User: How does a small binder grip a site where exposed leucines, a valine and a phenylalanine lie among charged side chains of both signs? The target is a four helix bundle protein from Pseudomonadota.

Target: MSGFGNYARRAKEIEREIFLRGLALGVDWDDPIRLRALARHALSCKPGCVDSLFRSALSEDKLTAELFALSELMLHTMRQSAQIDVNTSAGKTWKAFGRALYQEAELLAQSKG

Starting minibinder: MKEDELFDESYEIFKKIAEKKNANRAKIYIFLYEFLEFLEEKGDKADKKDLEEFVEKFKKAIN

Model: It has to cover the nonpolar surface while leaving nearby charges with water or a partner. All structures and outcomes here are computed, reflecting a model's assessment of the interface rather than a measurement. Each round mutates the best design so far, the parent, and is compared with it.

User: What does K27V, in the binder's second helix, do?

Model: Predicted binding is far weaker. Lys27 rests against the target's Phe54, and with valine the binder has no reliable placement. A short, branched side chain may lack the reach and suit the helix less well.

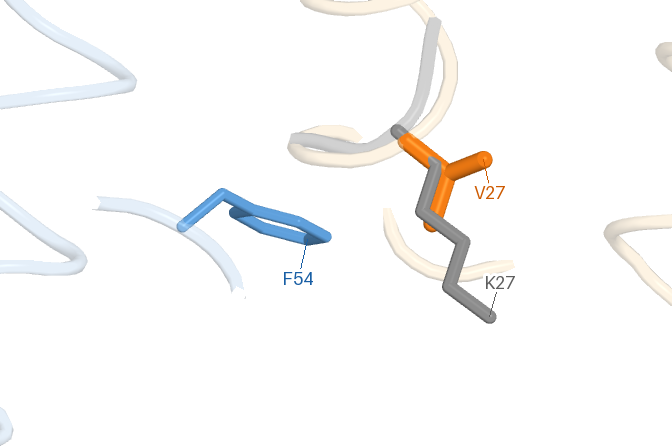
K27V beside target Phe54, with the old side chain gray, the new one orange and target residues blue. Each close-up shows one of several predicted models, with close polar atoms joined by dashes; the discussion ignores those that don't recur across predictions.

User: And Y11E, in the first helix?

Model: It is expected to hurt. Tyr11 lies against target Arg10 and hydrogen-bonds to Glu13. Glutamate forms salt bridges with target Arg9 and Arg10, and binder Phe7 gains contact with Arg10. However, it also puts a negative charge near Glu13, which, together with losing the ring, may outweigh those gains.

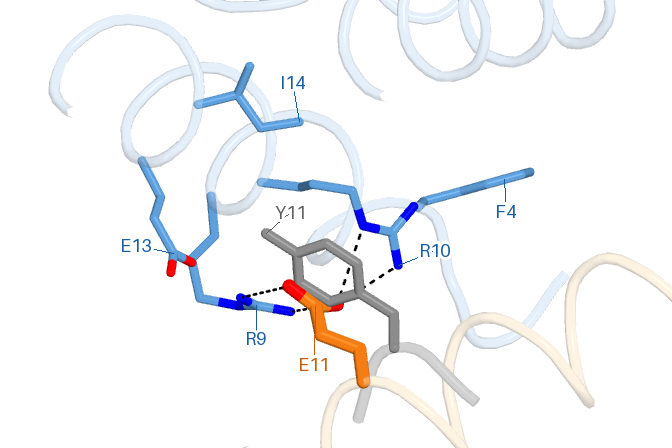
Y11E with target Arg9, Arg10 and Glu13.

User: What about Y33L, in the second helix?

Model: It scores far below the parent. Tyr33 hydrogen-bonds to the backbone of target Cys45 and touches Lys46, Pro47, Val50, Ala69 and Glu72. Leucine cannot make that bond and probably cannot span the patch, and no dependable complex emerges.

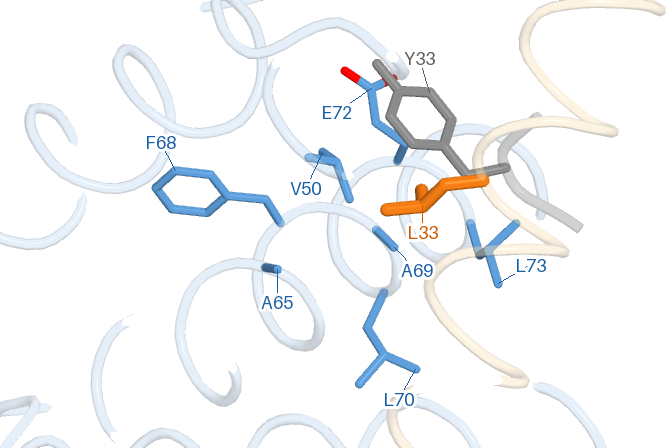
Y33L laid onto the parent's pose, near target Val50, Ala69 and Glu72.

User: How does the neighboring E34M fare?

Model: It is predicted to diminish binding sharply. Glu34 sits near the target's Asp51, so removing its charge might seem useful, yet the binder's position becomes uncertain. The contacts don't explain this loss.

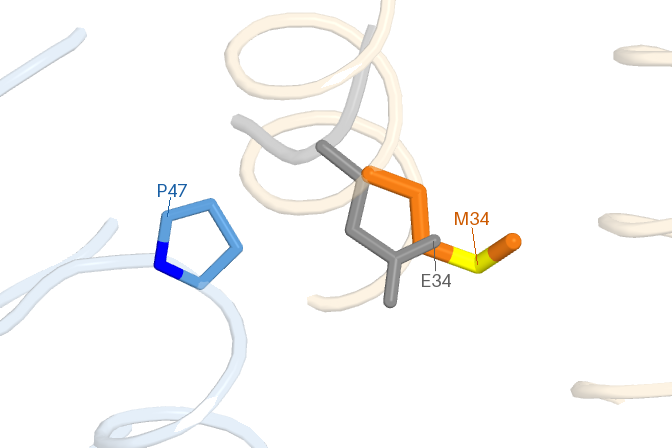
E34M laid onto the parent's pose, beside target Pro47.

User: What happens with F7L+E9F+E34M?

Model: Predicted binding is much weaker, with no trustworthy arrangement of the chains. In the parent's first helix, Phe7 covers target Leu73 and His76, while Glu9 has no steady partner. E34M does similar damage alone, so the other mutations' share is unclear.

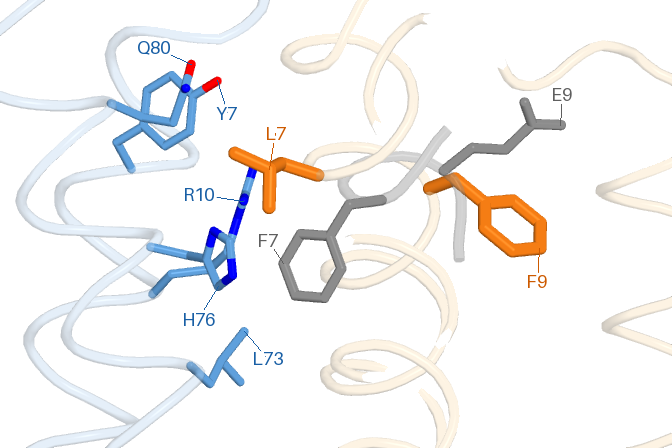
F7L and E9F, with target Arg10, Leu73 and His76.

User: And I30Y, in the second helix?

Model: This scores below the parent. Ile30 nestles against target Val50 and Phe54, whereas tyrosine contacts and hydrogen-bonds to Asp51. Binder Tyr33 also loses target Lys46. The polar contact seems a poor trade for nonpolar packing.

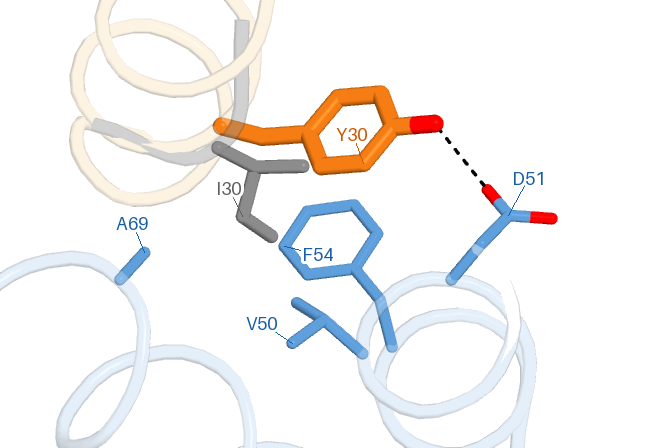
I30Y among target Val50, Asp51, Phe54 and Ala69.

User: What does D8F do in the first helix?

Model: It is expected to hurt badly. Asp8 makes a salt bridge with target Arg10 and a hydrogen bond to Gln80. Phenylalanine can supply neither, which may be why this variant cannot be placed with confidence.

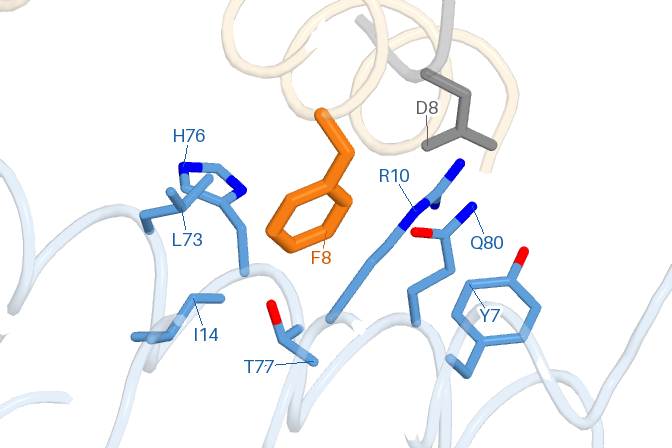
D8F with target Tyr7, Arg10 and Gln80.

User: What about E34D?

Model: Predicted binding is weaker. The shorter acid no longer sits near target Asp51 and only grazes Pro47, while binder Ile30 gains target Ala65. Since methionine fares worse still, both glutamate's charge and its length may matter, though no contact shows why.

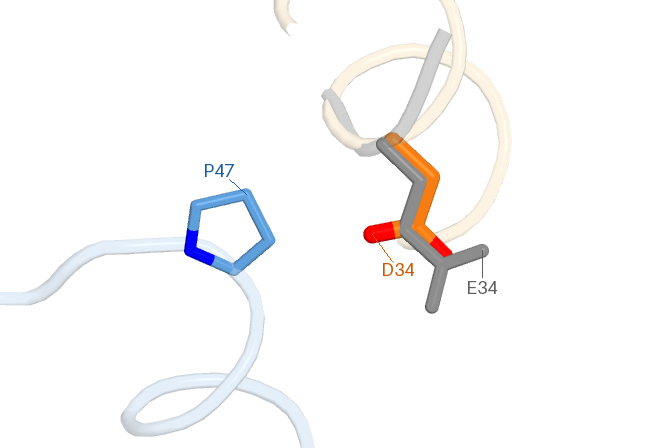
E34D beside target Pro47.

User: And Y11Q?

Model: It scores far below the parent. Tyrosine's contacts with target Arg10 and Glu13 give way to an uncertain binding mode. Glutamine has neither the ring nor the charge that lets glutamate pair with arginines, plausibly explaining why it fares worst of the three.

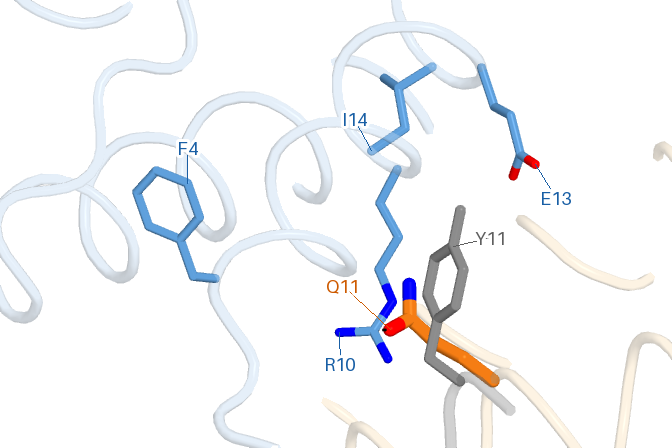
Y11Q with target Arg10, Glu13 and Ile14.

User: What does F7L do alone?

Model: It is predicted to diminish binding. Where Phe7 covers target Leu73 and His76, leucine merely brushes His76. Binder Asp4 gains hydrogen bonds to target Tyr7 and His76, but these apparently cannot replace the broad aromatic face.

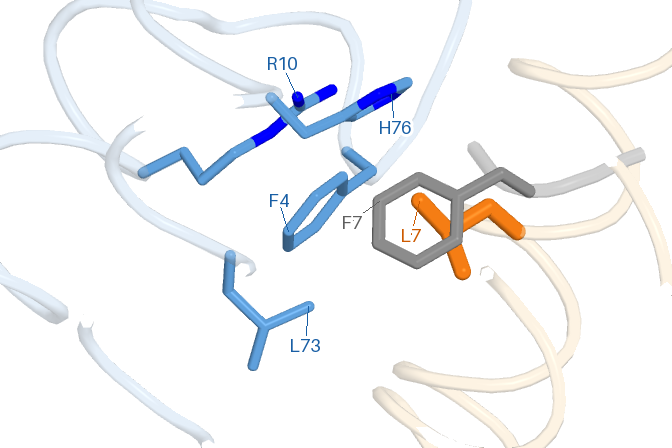
F7L near target Leu73 and His76.

User: How about E37R, in the second helix?

Model: It is predicted to boost binding, and this variant becomes the parent. Both side chains lean on target Pro47. Elsewhere, binder Lys27, Ile30 and Tyr33 lose contact with target Phe54, Val50 and Lys46, respectively. Packing therefore doesn't explain the gain, but a positive charge may better suit the region around target Asp51.

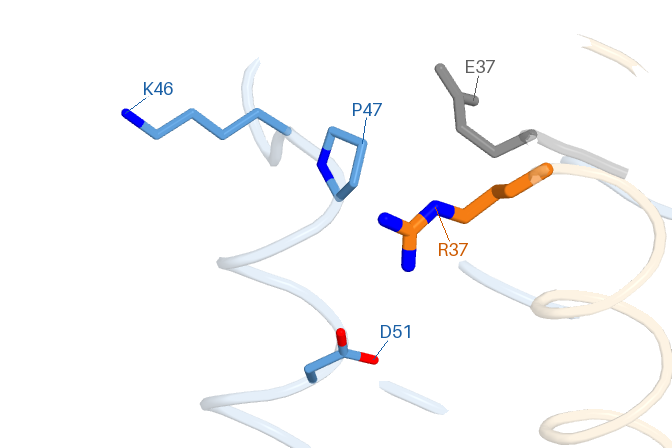
E37R with target Lys46, Pro47 and Asp51.

User: What does L32V do in that same helix?

Model: Predicted binding is far weaker. Leu32 meets the target's Leu73, and the valine variant has no reliable docking position. Valine is shorter and less favorable in helices, and either property could contribute.

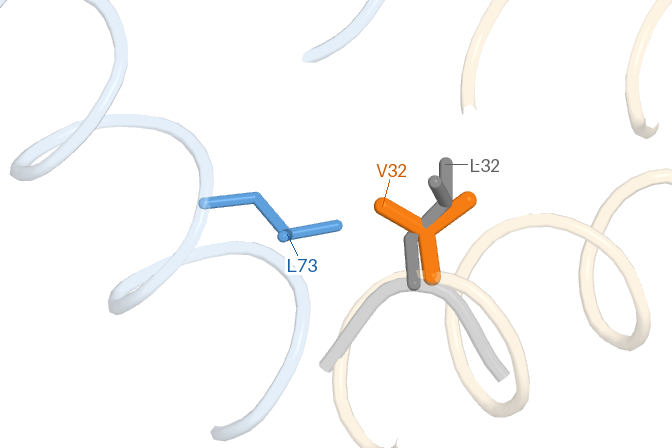
L32V beside target Leu73.

User: And I30M?

Model: It scores above the parent and is carried forward with E37R. In this parent, Ile30 touches target Phe54 and Glu66; methionine keeps both and adds Ala69. Binder Asp4 also gains target Gln80, although binder Arg25 comes near the like-charged target Arg16. A flexible nonpolar chain may follow this surface better than branched isoleucine or bulky tyrosine.

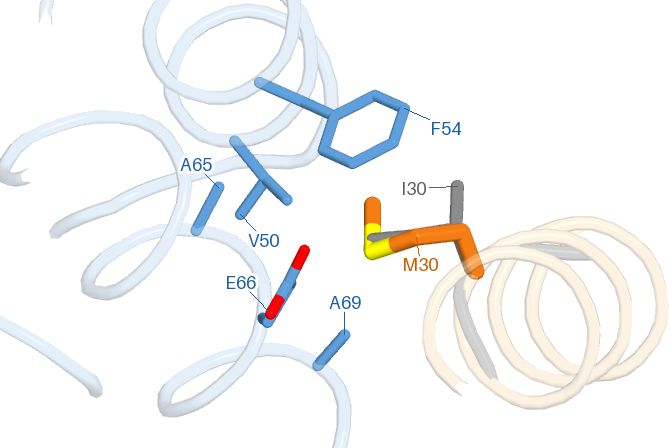
I30M among target Phe54, Glu66 and Ala69.

User: What comes of Y11E+A26T+E40R?

Model: The combination is expected to help, and all three mutations join the parent. Glu11 keeps tyrosine's contact with target Arg10 and adds a salt bridge, but replaces the hydrogen bond to Glu13 with a like-charge approach. In the second helix, position 26 trades contact with target Glu66 for a hydrogen bond to Arg21. Arg40 lies against target Glu72 and forms a salt bridge, where Glu40 had no steady partner.

Binder Phe7 also gains target Arg10, and binder Tyr29 gains target Ile14 and a hydrogen bond to Glu13. Binder Arg25 leaves target Arg16 and loses its salt bridge to Glu17. This round cannot apportion credit, and Y11E alone scores below the starting design.

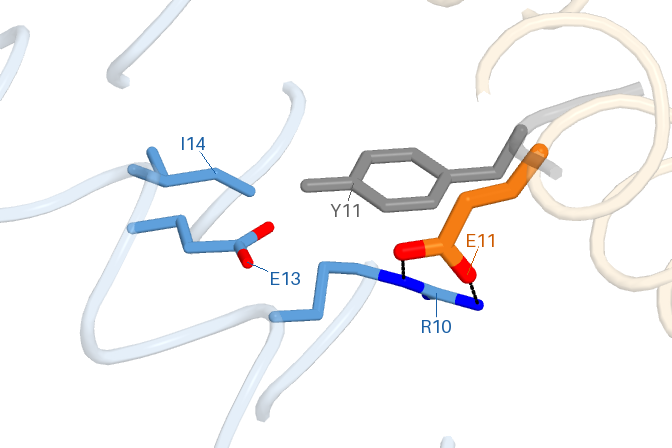
Y11E with target Arg10, Glu13 and Ile14.

User: What about D4N+N24S+Y29L?

Model: Predicted binding is much weaker. Tyr29, in the second helix, hydrogen-bonds to target Glu13 and contacts Ile14, Glu17, Leu70 and Leu73. In the variant the binder shifts, and Leu29 meets target Phe54, Glu66 and Leu70. Binder Phe7 and Asp8 lose target Arg10 and Tyr7, respectively. Asn4 adds a hydrogen bond to the existing contact with target Gln80, and loop position 24 has no steady partner either way. Losing the tyrosine is a likely cause, but it is not isolated.

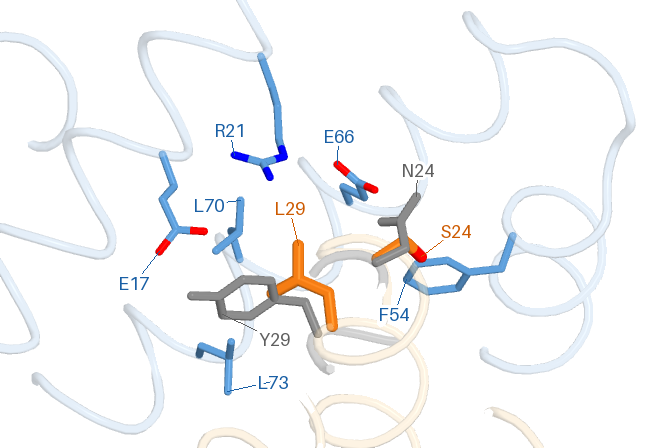
Y29L and N24S, with the parent laid onto the new pose, near target Phe54, Glu66 and Leu70.

User: And E3I+R25L+Y29L?

Model: This set is expected to hurt severely. The binder shifts, and none of the new side chains holds a steady contact. Position 3 had none before, but Tyr29's network and Arg25's salt bridge with target Glu13 disappear, as does binder Thr26's bond to target Arg21. Both shifted variants share Y29L, which points to it without proving the case.

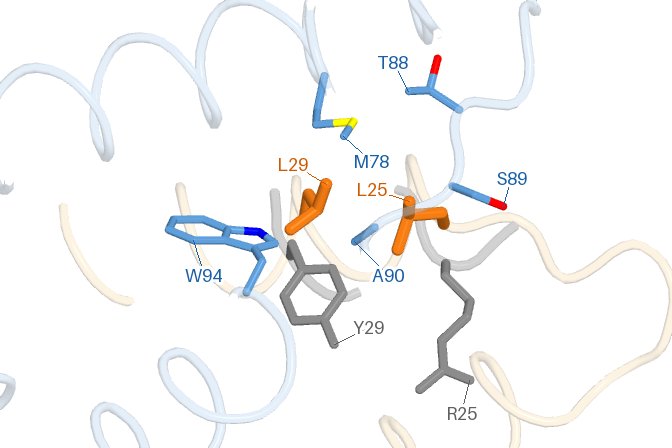
Y29L and R25L, with the parent laid onto the new pose, and target Met78, Thr88 and Trp94.

User: What does the reversion T26A do?

Model: It scores below the parent, so threonine stays. Alanine loses the hydrogen bond to target Arg21 and only skims that residue and Glu17. Binder Met30 loses target Ala69, while binder Tyr29 gains packing against target Glu13. This single mutation supports a contribution from Thr26, probably through its hydroxyl.

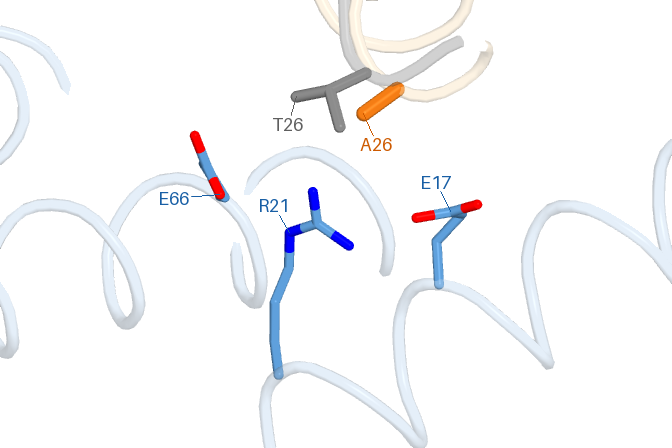
T26A with target Glu17, Arg21 and Glu66.

User: Which design comes out best overall?

Model: The one carrying Y11E+A26T+I30M+E37R+E40R. Its predicted binding is far stronger than the starting design's, and its interface is modelled with confidence.

Final sequence: MKEDELFDESEEIFKKIAEKKNANRTKIYMFLYEFLRFLREKGDKADKKDLEEFVEKFKKAIN

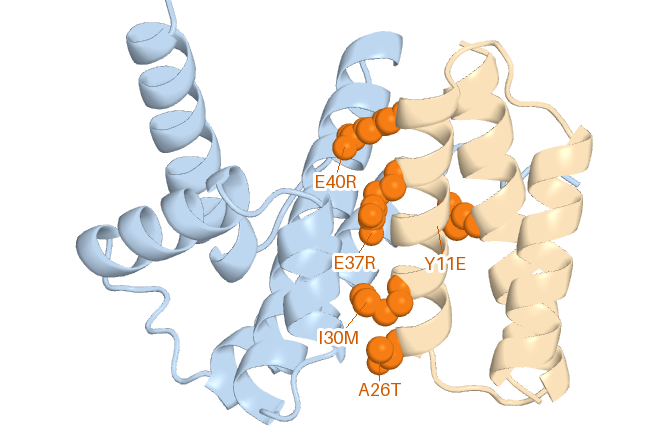
The whole final complex, with the target pale blue, the binder pale orange and side chains that differ from the start as orange spheres.

User: What does this target want from a binder?

Model: The predictions favor large side chains across the nonpolar center. These are aromatic Phe7 over target Leu73 and His76, Leu32 against target Leu73, flexible Met30 against target Phe54 and Ala69, and Tyr33 across target Val50, Ala69 and Glu72. Binder Tyr29 probably belongs with them, although it is only changed in combinations.

Around that center, they favor matched polar partners: Asp8 for target Arg10 and Gln80, Thr26 for target Arg21, and Arg37, which forms a salt bridge with target Asp51 in the final complex. Binder Glu11 and Arg40 pair with target Arg10 and Glu72, but neither is shown to help individually.

They disfavor shrinking the central side chains, putting tyrosine at binder position 30, valine at 27 or glutamine at 11, and replacing Asp8 with a nonpolar ring. They also favor keeping Glu34 despite its proximity to target Asp51, so an apparent charge clash is not enough reason to remove a residue.